Side-chain swaps in a nanobody modelled against a bacterial EIIA protein

The starting design is a 116-residue nanobody that sits with its CDR2 and CDR3 loops against the glucitol/sorbitol-specific EIIA component of a bacterial phosphotransferase system (PTS). All structures and outcomes here are computed predictions, plausible but untested by experiment.

Target sequence: MMIYCARIVAIGLFVADGLTDKMLITFDSNGPKDCLDYSLSLEPSFREESLMILPGDRLMLAGHDYLVTAVGKGAQQALFELGHLTLVFNGDLNPCHVGAVHLSGPVPNLRDLHGNLVIEEGRP

Starting nanobody: QLQLVESGGGLVQAGGSMRLSCAASGSTSGPYMGWHRQAPGKQRELVAAIFLVDIEYDDSVKGRFTISRDNTKNTVYLQMNSLKVEDTAVYYCARSKGFSLDKLYWGQGTQVTVSS

The two are predicted to dock like this:
Amino acid sequence: MMIYCARIVAIGLFVADGLTDKMLITFDSNGPKDCLDYSLSLEPSFREESLMILPGDRLMLAGHDYLVTAVGKGAQQALFELGHLTLVFNGDLNPCHVGAVHLSGPVPNLRDLHGNLVIEEGRP
Amino acid sequence: QLQLVESGGGLVQAGGSMRLSCAASGSTSGPYMGWHRQAPGKQRELVAAIFLVDIEYDDSVKGRFTISRDNTKNTVYLQMNSLKVEDTAVYYCARSKGFSLDKLYWGQGTQVTVSS
Repeated sequence: MMIYCARIVAIGLFVADGLTDKMLITFDSNGPKDCLDYSLSLEPSFREESLMILPGDRLMLAGHDYLVTAVGKGAQQALFELGHLTLVFNGDLNPCHVGAVHLSGPVPNLRDLHGNLVIEEGRP
Repeated sequence: QLQLVESGGGLVQAGGSMRLSCAASGSTSGPYMGWHRQAPGKQRELVAAIFLVDIEYDDSVKGRFTISRDNTKNTVYLQMNSLKVEDTAVYYCARSKGFSLDKLYWGQGTQVTVSS
């Protein structure tokens, strides 16, 4: 079942630098300008407020289907309210900070950061 | 070169309030702004941090301390209310230059002493 969907509408100036640190930050395209320089800009199209994002869920981005391995306890609220994620592509089982979502899979290429970001419930 | 200037420390009675400031100068700062503290004989520990819009507090200060920032002054603040003797420590400002948190830049520290 889908939890979140947004269209990628812009790539911030410093996103490439973040990818070298295995990190990708997102924000709603209406977000603060200084945050958008660090971020993929998103236009949300769907969110399911009755569901929680949990380890074991799937995140589809840049042609990859990532396993969610850790979720910071403020991450979903920041995503739903601000379009904000801190994605960390290192597969860790513990979030590195309150806003982080950790993923198992390769760091995406900058050129592939288009289309949609989708989060779905994992199935047992 | 990123330089951090801390101010606002000193002596205060238990139950009192104090505000710390940390101004960054010399270069563009990254998304991390934090306060850490080190009590005598203990390791340096996180007190409060901002990573862009994500704010985190240590459980021991939650509800009493508030971290905030003024991006126009490149300054991070720590408002400390309802101070306890156990809050006595040297408080250090930490900033990142890039996304990596293993390359934090530190201020020289400011002493906060809470007397009973």

Residues are numbered sequentially along each chain, without an antibody scheme. In CDR2, Phe51 lies against target Met23, Ile25 and His97, Leu52 against target Ile25 and Cys35, and Val53 against target Phe27 and His84. Asp54 hydrogen-bonds to target His84, and Glu56 rests on target Val98.

In CDR3, Phe99 settles among target Gly18, Asp21, Met23, Ile25 and Tyr38, while Ser100 makes a backbone hydrogen bond to target Asp21. Ser29 in CDR1 makes another to target Tyr38, and framework Asn71 hydrogen-bonds to target Asp34. Each design below is built from and compared with the best so far, called the reference.

The first design, L52I+V53L, is disfavored by the calculation. Leu52 and Val53 cover a largely nonpolar patch that includes target Ile25, Phe27 and Cys35, and with their replacements the nanobody cannot be placed reliably. Both swaps preserve hydrophobic character, so shape probably matters at one position or both.

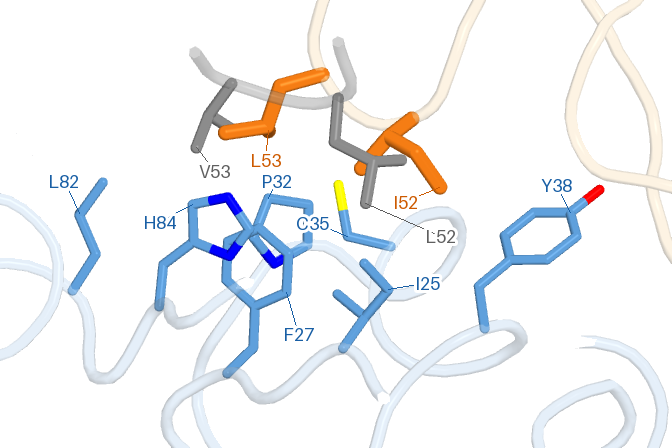
L52I+V53L near target Ile25, Phe27, Cys35 and His84, with old side chains gray, new ones orange and target residues blue. Only one of the repeated predictions is pictured each time, with dashes for its possible hydrogen bonds; the text counts only contacts that most of the models share.

F51R+L52N is strongly disfavored. A charged group and a polar amide replace the two hydrophobic side chains that share target Ile25, and no dependable binding mode emerges. Burying polar groups against this surface is a likely cost.

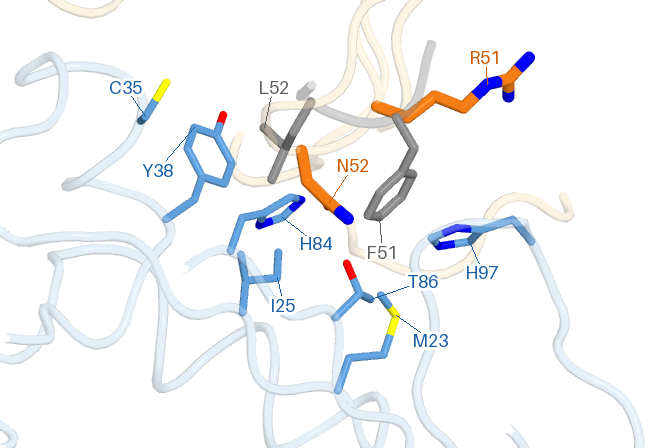
F51R+L52N beside target Met23, Ile25, Cys35 and His97.

Next comes S29I+S100D, which the calculation favors, making it the reference. Ile29 gives up the backbone hydrogen bond to target Tyr38 and finds no lasting partner. Asp100 loses the backbone bond to target Asp21 and puts a like charge beside it. Neighboring Leu101 gains contact with target Met23, which may compensate, but the contacts do not readily explain the improvement.

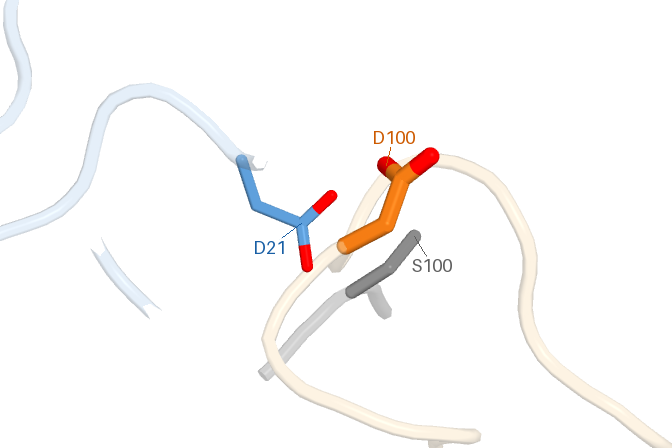
S100D next to target Asp21.

With D54E+G98R, the design is heavily disfavored. In the reference, Asp54 bonds to target His84 and leans on target His97, while Gly98 only grazes target Asp21. The variant has no trustworthy placement. Glutamate may be too long for the histidine site, or arginine may disturb CDR3 where glycine allows unusual backbone angles.

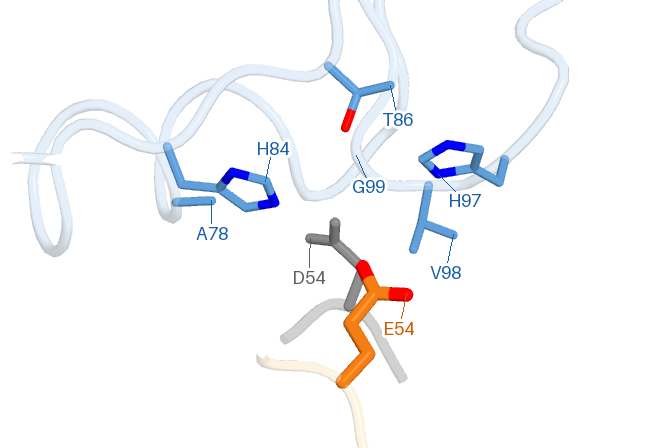
D54E among target His84, Thr86, His97 and Val98.

F51W+F99V is also disfavored by a wide margin. Phe51 now touches target Thr86 as well as its original partners, and Phe99 spans a site running from target Asp17 to target Tyr38, with a backbone bond to target Asp21. The model cannot settle on a complex after the swaps. Valine may leave that site underfilled, and tryptophan may crowd its own.

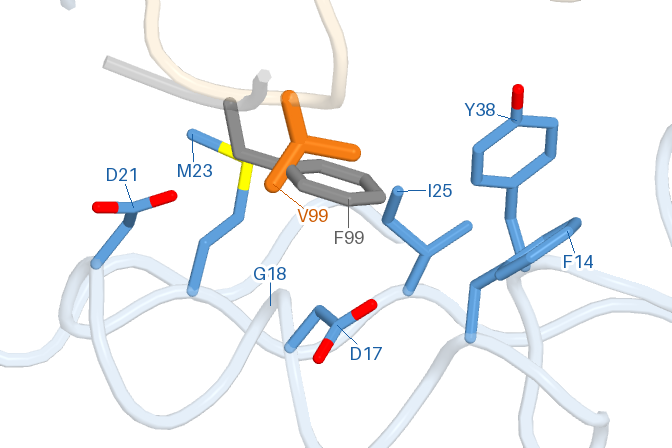
F99V amid target Asp17, Gly18, Asp21, Met23, Ile25 and Tyr38.

The single swap F51S is strongly disfavored. Removing the ring that lies on target Met23, Ile25, Thr86 and His97 is enough to leave the nanobody's position uncertain. This reference appears to depend on bulk at position 51 that a small polar serine cannot supply.

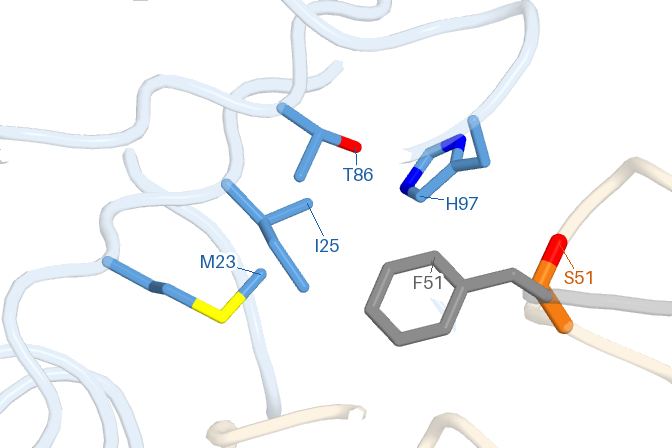
F51S facing target Met23, Ile25, Thr86 and His97.

For F51S+D54S, the calculation is again strongly unfavorable. The ring is gone, along with the carboxylate that bonds to target His84, and no reliable complex results. Since F51S is so costly alone, this says little about serine at position 54.

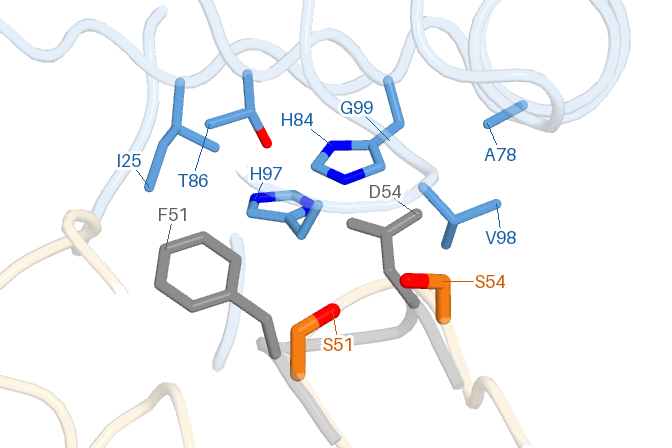
F51S+D54S laid onto the reference pose, near target Ile25, His84, Thr86 and His97.

F51Y+D54L comes out heavily disfavored. Tyrosine retains the aromatic ring that faces target Met23 and His97, whereas the leucine side chain cannot reproduce the hydrogen bond to target His84. Chemistry casts more suspicion on D54L, but the placement is uncertain and this pair alone cannot separate the swaps.

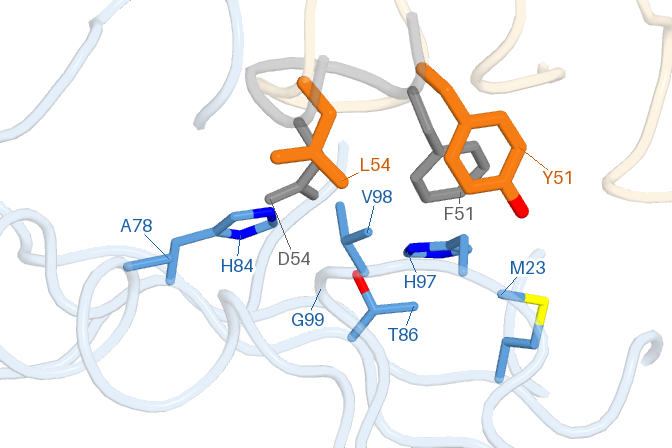
F51Y+D54L with target Met23, His84, Thr86 and His97.

Y32W is neither favored nor disfavored, so the reference stands. Neither ring at this CDR1 position keeps steady contact with the target. Elsewhere, Pro31 meets target Tyr38, Asn71 bonds to target Asp34, and Asp100 is no longer close to target Asp21, but Leu101 leaves target Met23. These shifts may simply cancel.

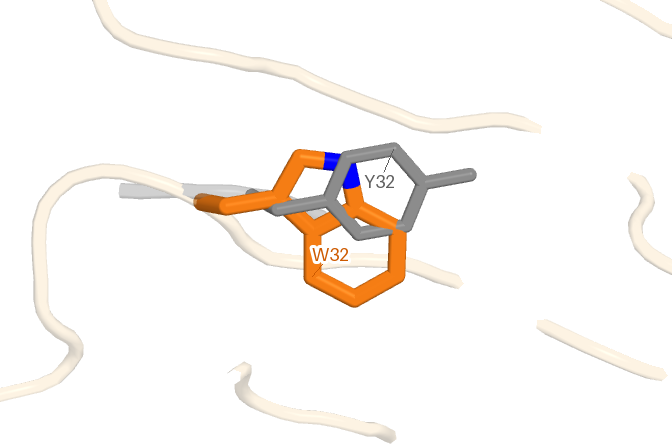
Y32W, with no target residue near enough to draw.

The CDR1 pair I29S+G30S is disfavored. Ser29 forms a hydrogen bond to target Tyr38 and Ser30 brushes the same ring, where their predecessors had no steady contact. However, Phe99 loses its contact with target Asp17 and its backbone bond to target Asp21. A new bond at the edge may not repay a poorer fit at the center.

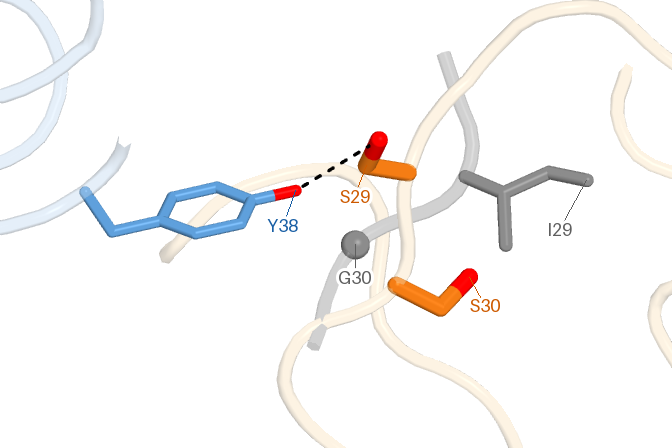
I29S+G30S near target Tyr38, with the old binder laid onto the new pose.

D54M+L101R is sharply disfavored by the calculation. Methionine removes the carboxylate that bonds to target His84, and arginine brings a charge to where Leu101 rests on target Met23. Either could account for the lack of a credible modelled complex.

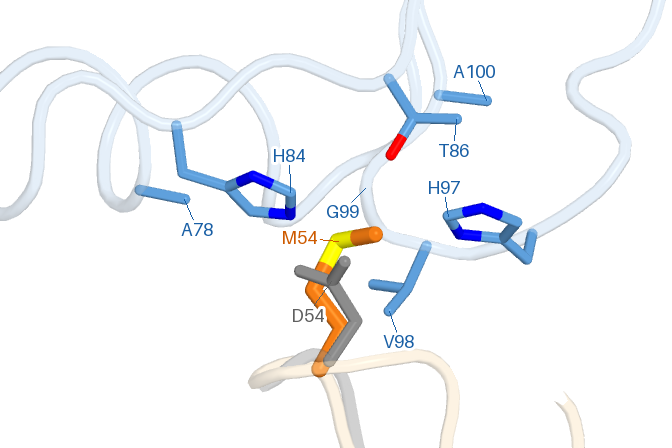
D54M laid onto the reference pose, near target His84, Thr86, His97 and Val98.

D54A, made alone, is strongly disfavored. Alanine cannot take over the side-chain hydrogen bond to target His84 and offers less surface to target His97, and the nanobody loses its well-defined position. This isolates Asp54 as important. Together with the earlier swaps there, it suggests a need for a short, acidic side chain.

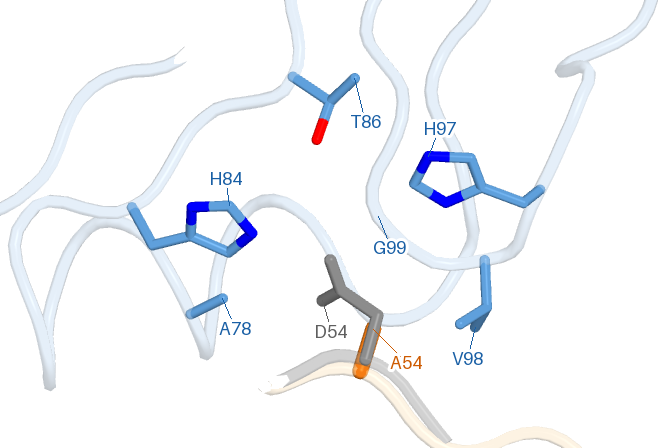
D54A laid onto the reference pose, beside target His84, Thr86 and His97.

The design F51L+D100S is disfavored. Ser100 recovers the backbone bond to target Asp21 and removes the like-charge pairing, but Leu51 reaches only target His97, giving up target Met23, Ile25 and Thr86. The lost packing is the likelier cause, which would mean that a hydrophobic side chain is not necessarily a substitute for a ring.

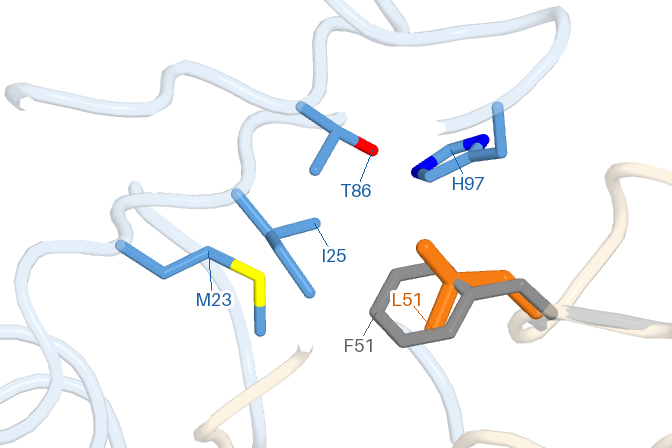
F51L against target Met23, Ile25, Thr86 and His97.

G30S+L101P is favored by the calculation and becomes the reference. The new side chains make little contact themselves: Ser30 skims target Tyr38, and Pro101 touches target Met23 more lightly than leucine does. Around them, Ile29 gains target Phe14 and Asp17 and Pro31 gains target Tyr38, although Leu52 loses target Cys35. Both swaps restrict backbone freedom, so the benefit may come from how the loops sit, with neither swap's share known.

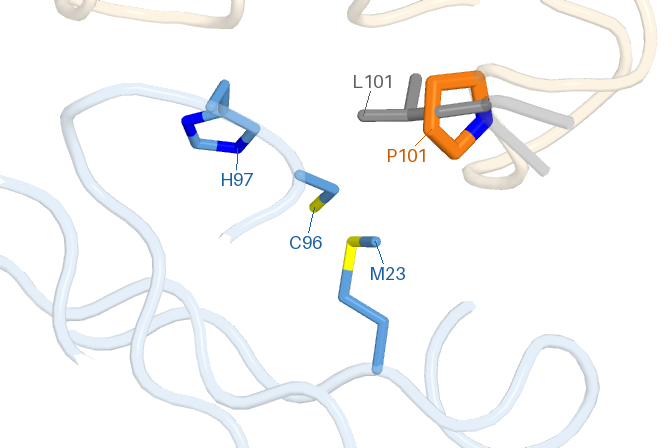
L101P near target Met23, Cys96 and His97.

F51Y, now on its own, is strongly favored and is carried forward in the reference. Tyr51 keeps the contacts with target Met23 and His97 but drops target Ile25. Leu52 regains target Cys35 and Pro101 settles against target Met23 and Cys96, while Glu56 loses contact with target His97.

No hydrogen bond to the target appears for the added hydroxyl, so better seating of the neighbors is a plausible explanation. The result also points toward D54L as the trouble in F51Y+D54L, though the surrounding loops differ between the two designs. A useful swap can be hidden by its partner.

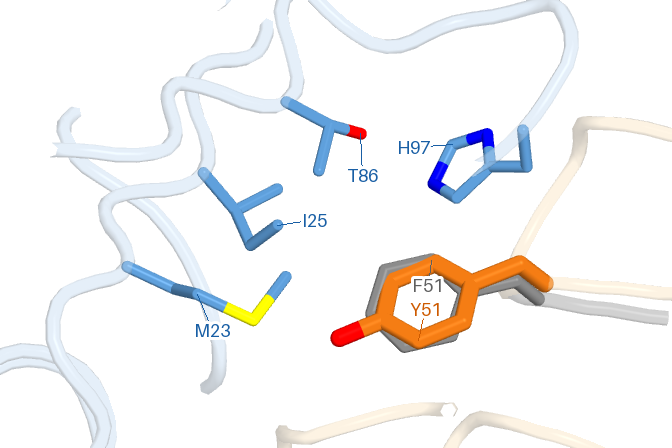
F51Y alongside target Met23, Ile25, Thr86 and His97.

With I29S+I55L, the design is disfavored. Ser29 keeps target Phe14 and makes a backbone bond to target Tyr38, but loses target Asp17. Position 55 only grazes target Val98 with either side chain, and Tyr51 picks up target Ile25. Both designs that restore Ser29 fall behind, hinting that isoleucine suits this position, although each carries a second swap.

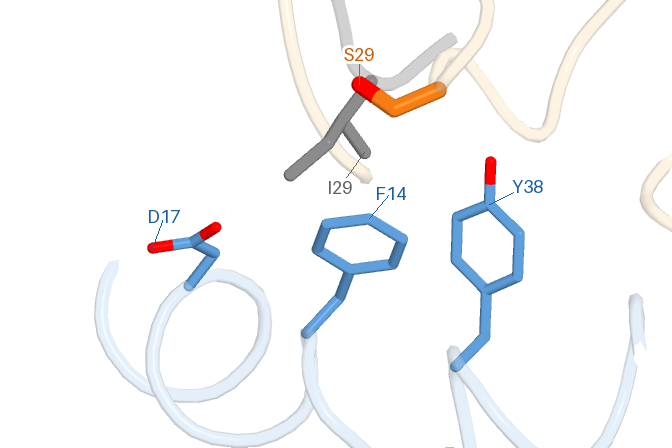
I29S beside target Phe14, Asp17 and Tyr38.

I55V+F99K is heavily disfavored. Ile55 has little contact to lose, whereas Phe99 now lies among target Phe14, Asp17, Gly18, Asp21, Met23, Ile25 and Tyr38. Lysine might seem a match for the two target aspartates, yet the model finds no convincing arrangement. The site probably needs a broad nonpolar ring more than an opposite charge.

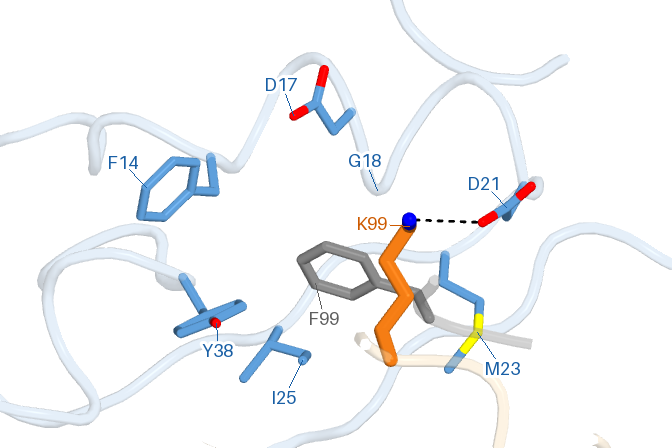
F99K surrounded by target Phe14, Asp17, Asp21, Met23, Ile25 and Tyr38.

Y51S is disfavored by the calculation. Ser51 retains target His97 but loses target Met23, and Leu52 parts from target Cys35, while Tyr32 gains contact with target His97. Unlike the earlier designs with Ser51, this one keeps a defined placement, perhaps because the altered loops give more support. The ring is still preferred.

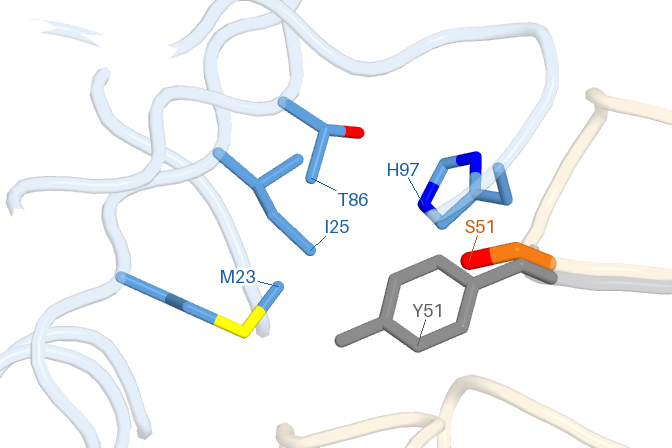
Y51S facing target Met23, Ile25, Thr86 and His97.

Y51T+P101M is disfavored by a large margin. Tyr51 and Pro101 both rest on target Met23, and they also reach target His97 and Cys96 respectively. With both replaced, the complex can no longer be modelled with confidence. Losing the ring and the proline's rigidity together may undermine both sides of this contact.

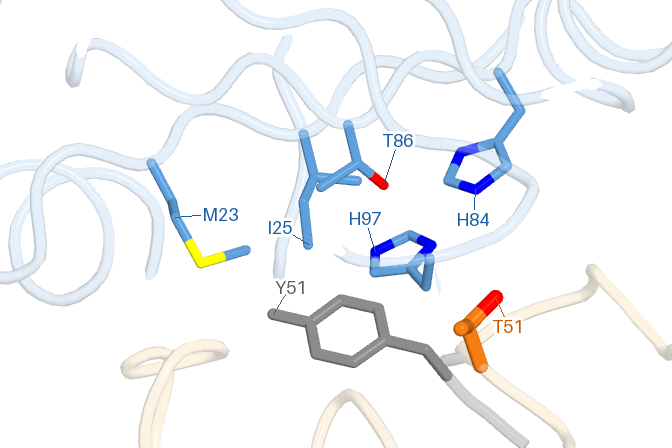
Y51T near target Met23, Ile25, His84, Thr86 and His97.

The best design overall is the reference reached with F51Y. It carries S29I+G30S+F51Y+S100D+L101P, has a confidently predicted interface, and is strongly favored over the start.

Final nanobody: QLQLVESGGGLVQAGGSMRLSCAASGSTISPYMGWHRQAPGKQRELVAAIYLVDIEYDDSVKGRFTISRDNTKNTVYLQMNSLKVEDTAVYYCARSKGFDPDKLYWGQGTQVTVSS

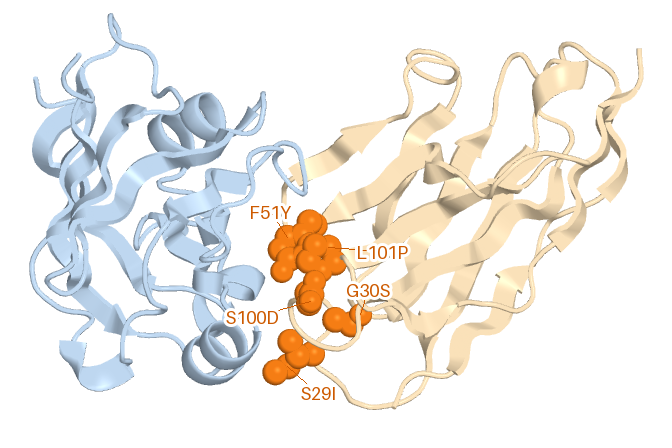
The whole final complex, with the target pale blue, the binder pale orange and the side chains that differ from the start as orange spheres.

Against this target, the predictions favor two aromatic side chains around target Met23 and a short acidic one at target His84. Binder position 51 does best with tyrosine, lying on target Met23 and His97. Phe99 covers the broad site lined by target Phe14, Ile25 and Tyr38, though its replacements are tested only in pairs. Asp54 supplies the hydrogen bond to target His84, and every design that replaces it is strongly disfavored.

Around that core, the predictions favor keeping Leu52 and Val53 on the nonpolar patch around target Phe27. With less certainty, they favor isoleucine at binder position 29, against target Phe14 and Asp17, and proline at 101, against target Met23 and Cys96. They argue against small polar residues at 51 and against giving up the ring at 99. They also caution against valuing a peripheral hydrogen bond above central packing, since the designs that restore one to target Tyr38 or Asp21 through serine are still disfavored.